# Antibody Fv variants against a bacterial MpsC domain protein

The target was a bacterial Na+-translocating membrane potential-generating system MpsC domain-containing protein.

Target sequence (residues written without a prefix): MSIIPDFLLKRIYRKGSLRETAEGIAFDLKNILGPGIITGINFIIINDVVYQSPVIKIISSDFATIAEQINNENPLLVKLNQEITCLLDGAKGLQDGINKIIVELISRDVGKVQVTLTDTI

Starting Fv (heavy chain H: and light chain L:, each numbered sequentially): VH: QVQLQQSGPRLVRPSQTLSLTCAISGDSITNTDVSWSWIRQSPSRGLEWLGRTMYDSRFYNDYAVSVKSRITVNPDTSRNQFTLQLNSVTPEDTALYYCARLPLLPTPNLADYWGQGTLVTVSS VL: QSALTQPASVSGSPGQSITISCTGTSSYDIEYALVTWYQQHPDKAPKVLLYYDNNRPSGVSSRFSGSKSGNTASLTISGLQAEDQADYHCSSNRMLSNPVFGGGTKLTVL

Here is the predicted structure of the unmutated complex.
Amino acid sequence: MSIIPDFLLKRIYRKGSLRETAEGIAFDLKNILGPGIITGINFIIINDVVYQSPVIKIISSDFATIAEQINNENPLLVKLNQEITCLLDGAKGLQDGINKIIVELISRDVGKVQVTLTDTI
Amino acid sequence: QVQLQQSGPRLVRPSQTLSLTCAISGDSITNTDVSWSWIRQSPSRGLEWLGRTMYDSRFYNDYAVSVKSRITVNPDTSRNQFTLQLNSVTPEDTALYYCARLPLLPTPNLADYWGQGTLVTVSS
Amino acid sequence: QSALTQPASVSGSPGQSITISCTGTSSYDIEYALVTWYQQHPDKAPKVLLYYDNNRPSGVSSRFSGSKSGNTASLTISGLQAEDQADYHCSSNRMLSNPVFGGGTKLTVL
């Protein structure tokens, strides 16, 4: 159970960033919530299609990694205002109009966190 | 320009409810870019964050574990103010109480505006 | 108990430099957090002195500077002046967490 109000989590999403690329589906986040220690990224769901950690790429100016490599011993360290692209390798099938994104991650400080985002294409 | 003006009684008996009010001018209790917090200060514990209210379509509250069972923060949009209620007080709740604004964006949770402080004594 | 450890007091003479430390605990490590320093004169509310470890708000003297190394942040006051006599508090935050405070340091200017 997340102890963080849903509206705070939604603010990290860059509206309009959801897109299909040659490599897969991508979307952008900006960490406006403060420095963070992420010990897991469990899954991302796009319109009821589940993408597991091996296909989730996390890309920023000072790192690029795969969610499968993020754990307690190898956490993802994110800075205030850091911009992050999530790339779902090989993913396709964004729909016209409203698309729904669910991200579940684990924060060292607060535990499991789940956020639901929407974007319009 | 933002000012926080506190009011409330300075003496509370043990087991009663401590109640303080913070009136906001120069900003709105419904400003979605900030949270509105209560912080207290005592010689034995220093500064201690107690809880907050914040607004996006509705109010959300968040409380420190140490007081979570006894605390309520109540926003009031018509008066542009928020209150602290701390139930079942003991002499350990004697402290200087502050209200404060903590921006969510673009800076981290730092308290940029503080009320004037209210010293509350809990004693028979 | 405070999540951050500060010395209870420090003292210095006018013109000297002094340093106040703020150390995280084993349960709260500030290496990957941002530190804010507050100055509090008697009978007044705290005010922001430094934020983001070493950024000064408008109106704060360049005599105040901050640094952080590992789990310890430091506030340095150079050219110590009588009006610097006050309490100094560190605070820290990470994403999704509420702010935590140090126990405070009383600075006496001799």

All structures, and whether binding rose or fell, were predicted by computation and not checked by experiment.

1. The first mutant combined H:Y60→W in CDR-H2 with L:M95→L in CDR-L3. H:Y60 rested on target P5 and F7, while L:M95 lay along L33, G34, P35 and G36, with a backbone hydrogen bond to P35. The predicted effect was negative, and the starting Fv remained the working design. Tryptophan kept the same partners; leucine kept the hydrogen bond but no longer packed against G34 or P35. A branched side chain may follow this loop less well than flexible methionine, although neither change was tested alone.

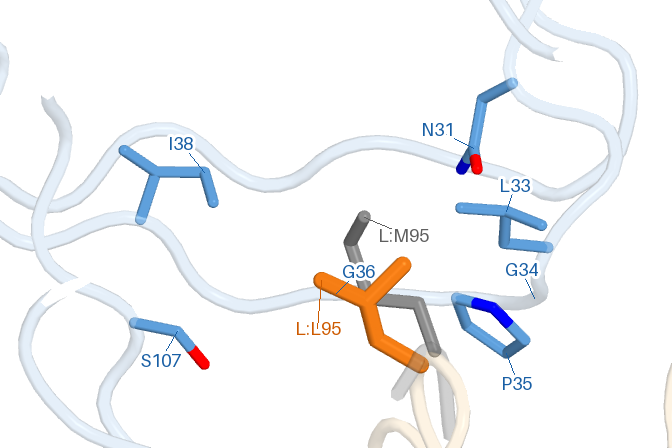
L:M95→L beside target L33, G34, P35 and G36, with the old side chain gray, the new one orange and target residues blue. Each close-up shows one of several predicted models, with close polar atoms joined by dashes; some don't hold up in repeat predictions, and the text doesn't count them.

2. L:R94→K and L:S97→T were made together in CDR-L3. L:R94 contacted target P35 and I37 and formed a salt bridge with D109, while L:S97 grazed D109 and V110. The pair was predicted to be neutral and was not kept. Lysine preserved the salt bridge but left P35 and I37, and threonine only brushed V110. Charge may therefore matter more at L:94 than arginine's extra packing.

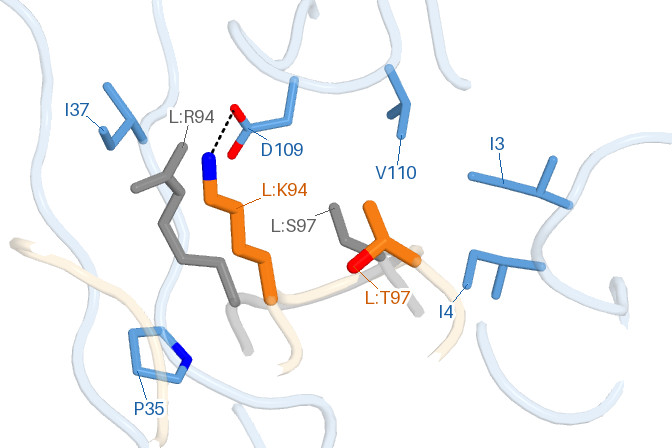
L:R94→K and L:S97→T with target P35, I37, D109 and V110.

3. This mutant paired H:V34→Y in CDR-H1 with H:Y55→F in CDR-H2. Neither original residue touched the target consistently. The predicted effect was positive, and both changes entered the working design. The new residues made no lasting target contact either, so contacts did not explain the gain or show which change produced it.

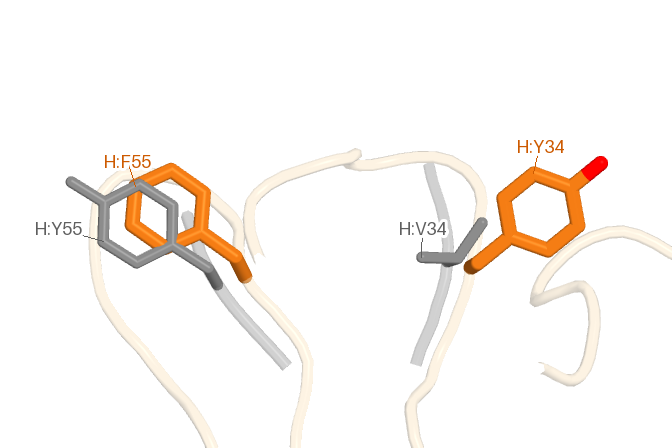
H:V34→Y and H:Y55→F, with the earlier binder superimposed on the new pose.

4. H:L105→V in CDR-H3 accompanied L:M95→Y. H:L105 sat against target I32 and L33, and L:M95 followed the stretch from L33 to G36. The mutant was predicted to be deleterious and was set aside. The binder shifted on the target, with valine only skimming L8, I32 and L33. Tyrosine met I4, G36, D109 and V110 and hydrogen-bonded to S107 and D109, but the backbone bond to P35 disappeared. L:N98 gained a hydrogen bond to S2, while L:R94 lost I37 and L:L96 lost L9. The new polar contacts apparently did not compensate for the disturbed fit of CDR-L3.

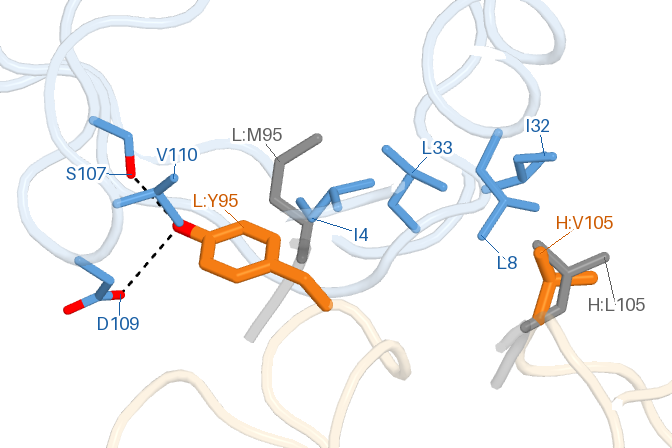
L:M95→Y and H:L105→V among target I4, L8, I32, L33, S107, D109 and V110.

5. L:L96→I changed a CDR-L3 leucine nestled among target L8, L9, L33 and V110. Its predicted effect was negative, so leucine stayed. Isoleucine reached I4 and kept L33 but gave up L8, L9 and V110, and neighboring L:M95 lost its packing against P35. Since the two side chains are isomers, this hydrophobic patch probably discriminates by shape, disfavoring a branch next to the backbone.

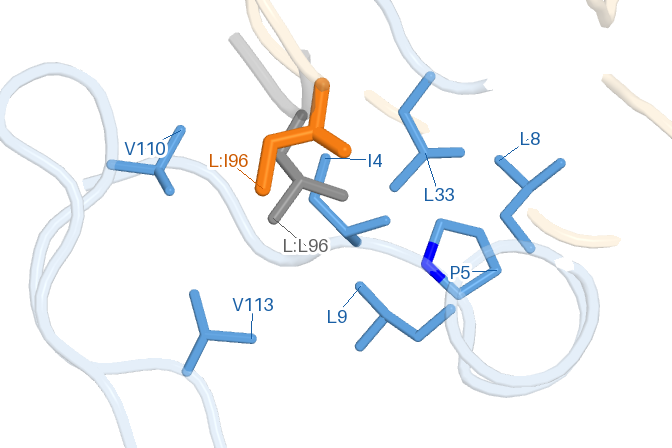
L:L96→I with target I4, L8, L9, L33 and V110.

6. L:A33→W in CDR-L1 was combined with L:R94→K. The alanine made only glancing contact with target P35, and the arginine met I37 and paired with D109. The predicted effect was strongly negative, and neither change was retained. Tryptophan lay against P35, I37 and D109, and lysine held the salt bridge, but L:M95 lost its backbone bond to P35. Lysine had been tolerated in mutant 2, which suggests, without proving, that the bulky indole crowded CDR-L3.

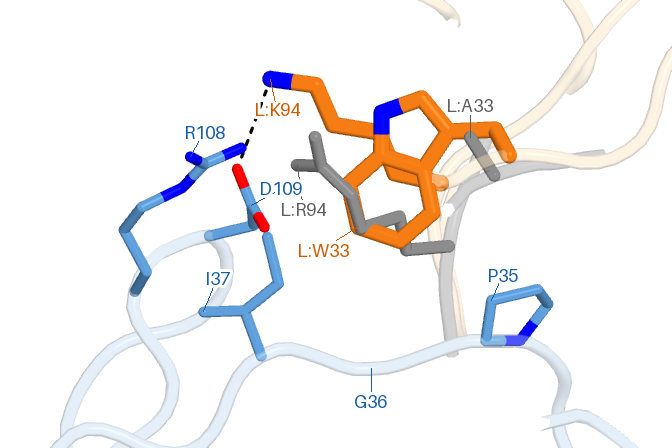
L:A33→W and L:R94→K near target P35, G36, I37 and D109.

7. H:F55→Y, a return to the starting residue, was tried with H:L105→V. H:F55 had no stable target partner, while H:L105 leaned on I32 and L33. The combination was predicted to be beneficial and became the working design. Tyrosine just reached R11, and valine touched I32 and L33 only lightly; these faint contacts did not account for the gain. Valine was evidently acceptable here, making L:M95→Y the likelier cause of the loss in mutant 4.

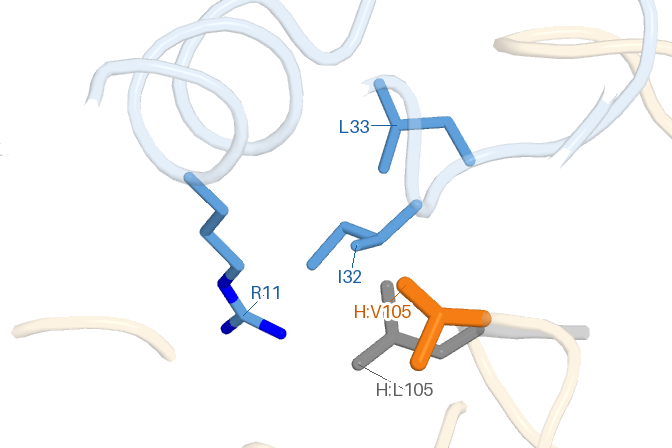
H:L105→V beside target R11, I32 and L33.

8. H:Y60→N and L:Y32→R replaced aromatic residues in CDR-H2 and CDR-L1. H:Y60 contacted target F7, and L:Y32 covered the strand residues I37 and L77. This mutant was predicted to be strongly deleterious and was dropped. It could not be placed reliably on the target, so its contacts were unknown. Polar and charged side chains plausibly suited these nonpolar surfaces poorly, but their separate effects could not be resolved.

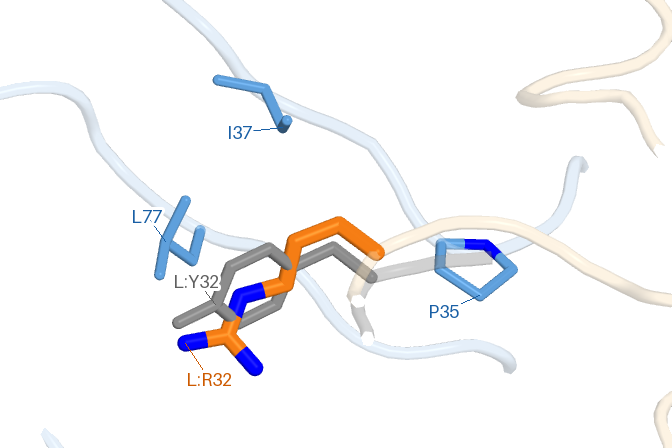
L:Y32→R with target P35, I37 and L77.

9. L:S97→K lengthened a CDR-L3 residue that had only marginal contact with target D109 and V110. The change was predicted to be neutral, and serine remained. Lysine settled against D109 without forming a salt bridge. That carboxylate was already paired with L:R94, which may have left little for another positive charge to add.

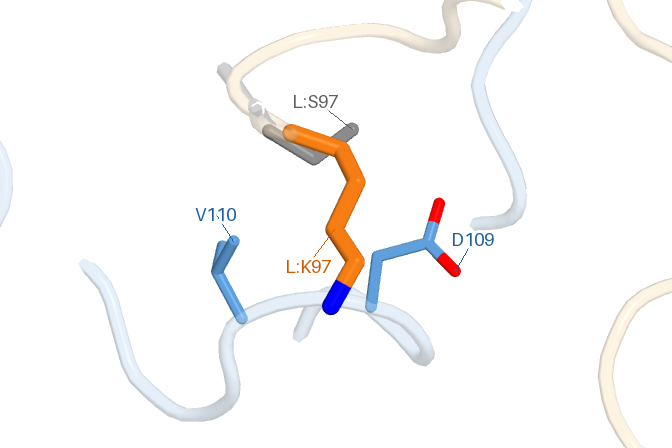
L:S97→K next to target D109 and V110.

10. H:L104→Y altered the CDR-H3 leucine lying against F7 and L8 on the target helix. A negative effect was predicted, leaving the working design unchanged. Tyrosine kept both partners and L:Y52 gained contact with L80, but H:P106 came away from L33 and L80. The larger ring may have displaced the adjacent part of CDR-H3.

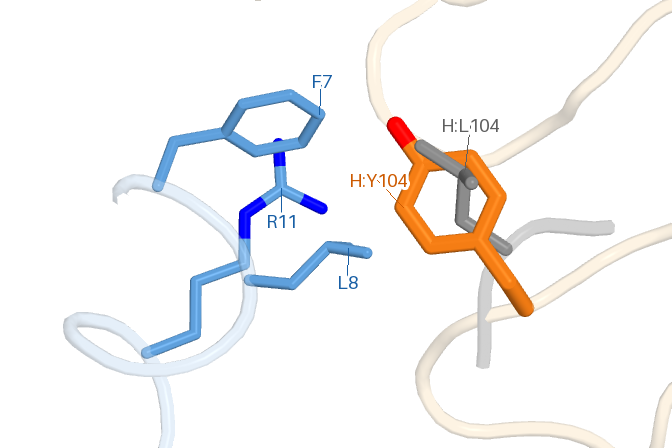
H:L104→Y with target F7, L8 and R11.

11. H:R52→F replaced a CDR-H2 arginine that had no persistent contact with the target. It was predicted to be deleterious and was not carried forward. Phenylalanine also found no steady partner, so the interface contacts offered no explanation. The arginine might instead support the antibody's own loop structure.

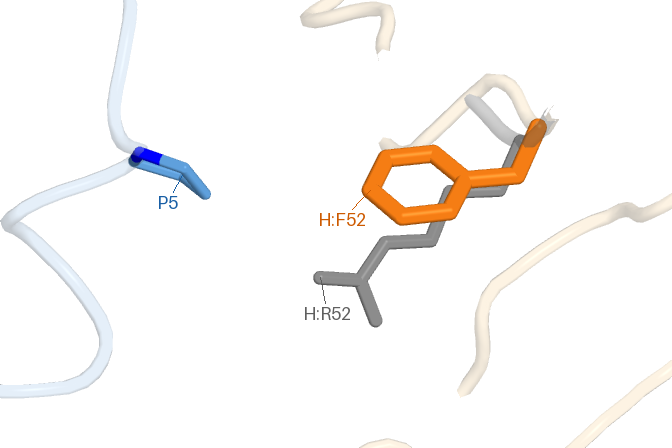
H:R52→F and target P5.

12. L:L34→W enlarged a CDR-L1 residue resting on target P35. The prediction was neutral, and leucine was retained. Tryptophan kept P35 and added G34, which H:P106 now also touched. There seemed to be room for a large ring here, but extra contact with a glycine apparently contributed little.

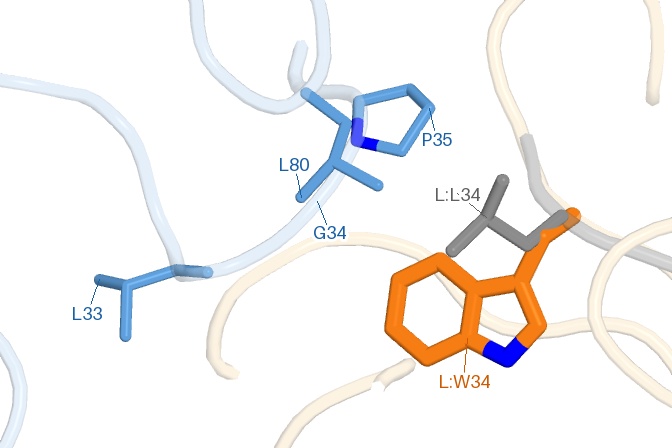
L:L34→W near target L33, G34, P35 and L80.

13. H:T32→Q in CDR-H1 was paired with L:L96→V. H:T32 made a backbone hydrogen bond with target R11, and L:L96 contacted L8 and V110. A large negative effect was predicted, and both changes were discarded. Glutamine had no sustained target contact, and the salt bridge from H:D56 to R11 was also lost. Valine moved to I4 and L33, forming a backbone bond with the latter. Either the release of R11 or the withdrawal from L8 and V110, which echoed mutant 5, could have been responsible.

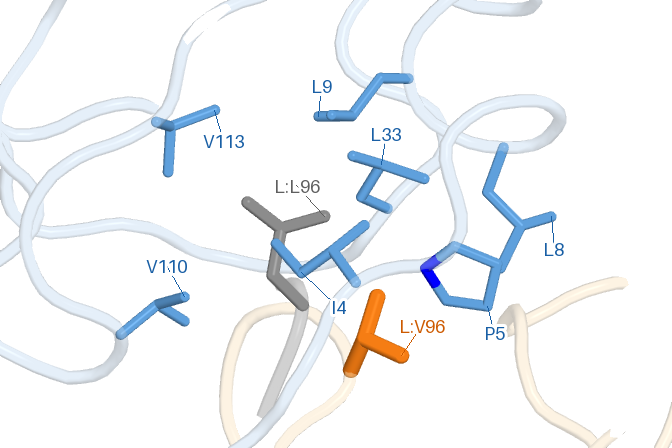
L:L96→V among target I4, L8, L9, L33 and V110.

14. L:Y32→F removed the hydroxyl from the CDR-L1 ring that lay on target I37 and L77. The predicted effect was positive, and the change joined the working design. Phenylalanine kept those partners and added P35, G36, V78 and K79. L:Y28 also came against I37 and L77, although L:R94 lost its packing with D109. Without a hydroxyl needing water or a hydrogen-bond partner, the ring could probably sit closer to this largely nonpolar surface.

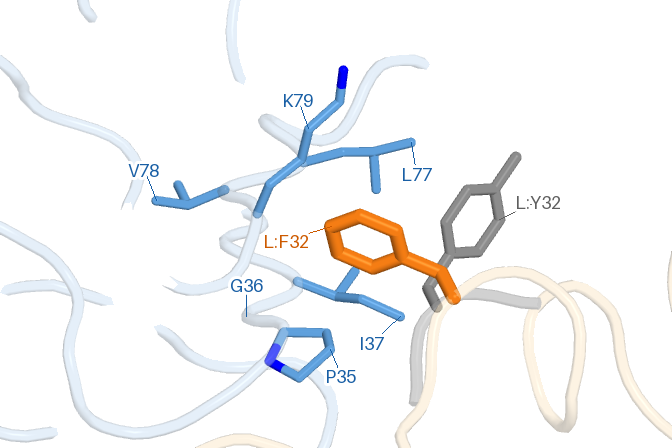
L:Y32→F with target P35, G36, I37, L77, V78 and K79.

15. L:A33→G took the methyl group from a CDR-L1 residue that scarcely reached target P35. It was predicted to be neutral, so alanine stayed. Glycine kept the same faint contact, while the H:D56 salt bridge to R11 disappeared elsewhere in the model. The methyl group appeared to contribute little.

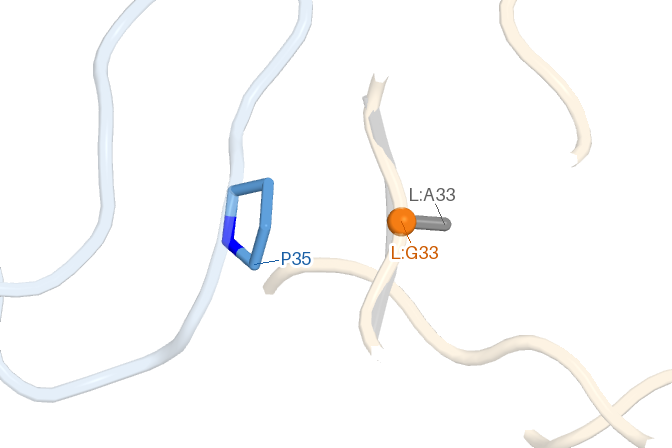
L:A33→G beside target P35.

The best design overall was mutant 14, which carried H:V34→Y, H:L105→V and L:Y32→F. Together their predicted effect relative to the starting Fv was strongly positive, and the interface was modelled with confidence.

Final sequence: VH: QVQLQQSGPRLVRPSQTLSLTCAISGDSITNTDYSWSWIRQSPSRGLEWLGRTMYDSRFYNDYAVSVKSRITVNPDTSRNQFTLQLNSVTPEDTALYYCARLPLVPTPNLADYWGQGTLVTVSS VL: QSALTQPASVSGSPGQSITISCTGTSSYDIEFALVTWYQQHPDKAPKVLLYYDNNRPSGVSSRFSGSKSGNTASLTISGLQAEDQADYHCSSNRMLSNPVFGGGTKLTVL

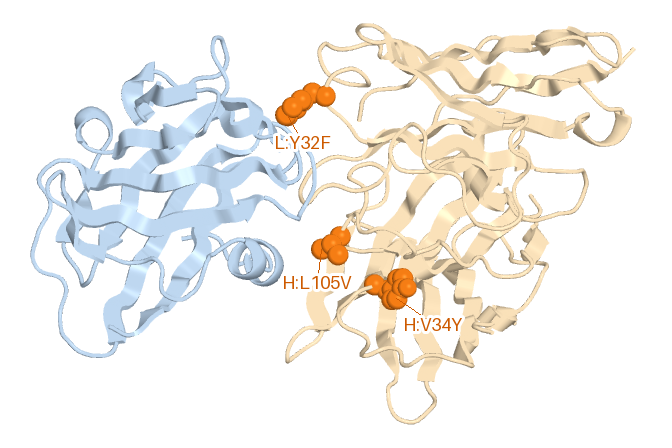
The whole final complex, with the target pale blue, the binder pale orange and side chains that differ from the start as orange spheres.

The predictions favored closely fitted hydrophobic side chains over added bulk. On the light chain, that meant phenylalanine at L:32 against target I37 and L77, methionine at L:95 along L33 to G36 with its backbone bond to P35, and leucine at L:96 against L8, L9 and V110. A positive residue at L:94 consistently paired with D109. On the heavy chain, the favored design met the target helix with leucine at H:104 on F7 and L8, H:M54 and H:Y60 on P5 and F7, and H:T32 and H:D56 holding R11. Tyrosine at H:34 and valine at H:105 belonged to beneficial pairs, though neither was tested alone.

The predictions disfavored isoleucine at L:96, tyrosine at H:104 and phenylalanine at H:52. Paired changes also argued, less directly, against valine at L:96, tryptophan at L:33, arginine at L:32, and replacing L:M95, H:Y60 or H:T32. Larger side chains at L:34 and L:97 were tolerated but brought no predicted gain.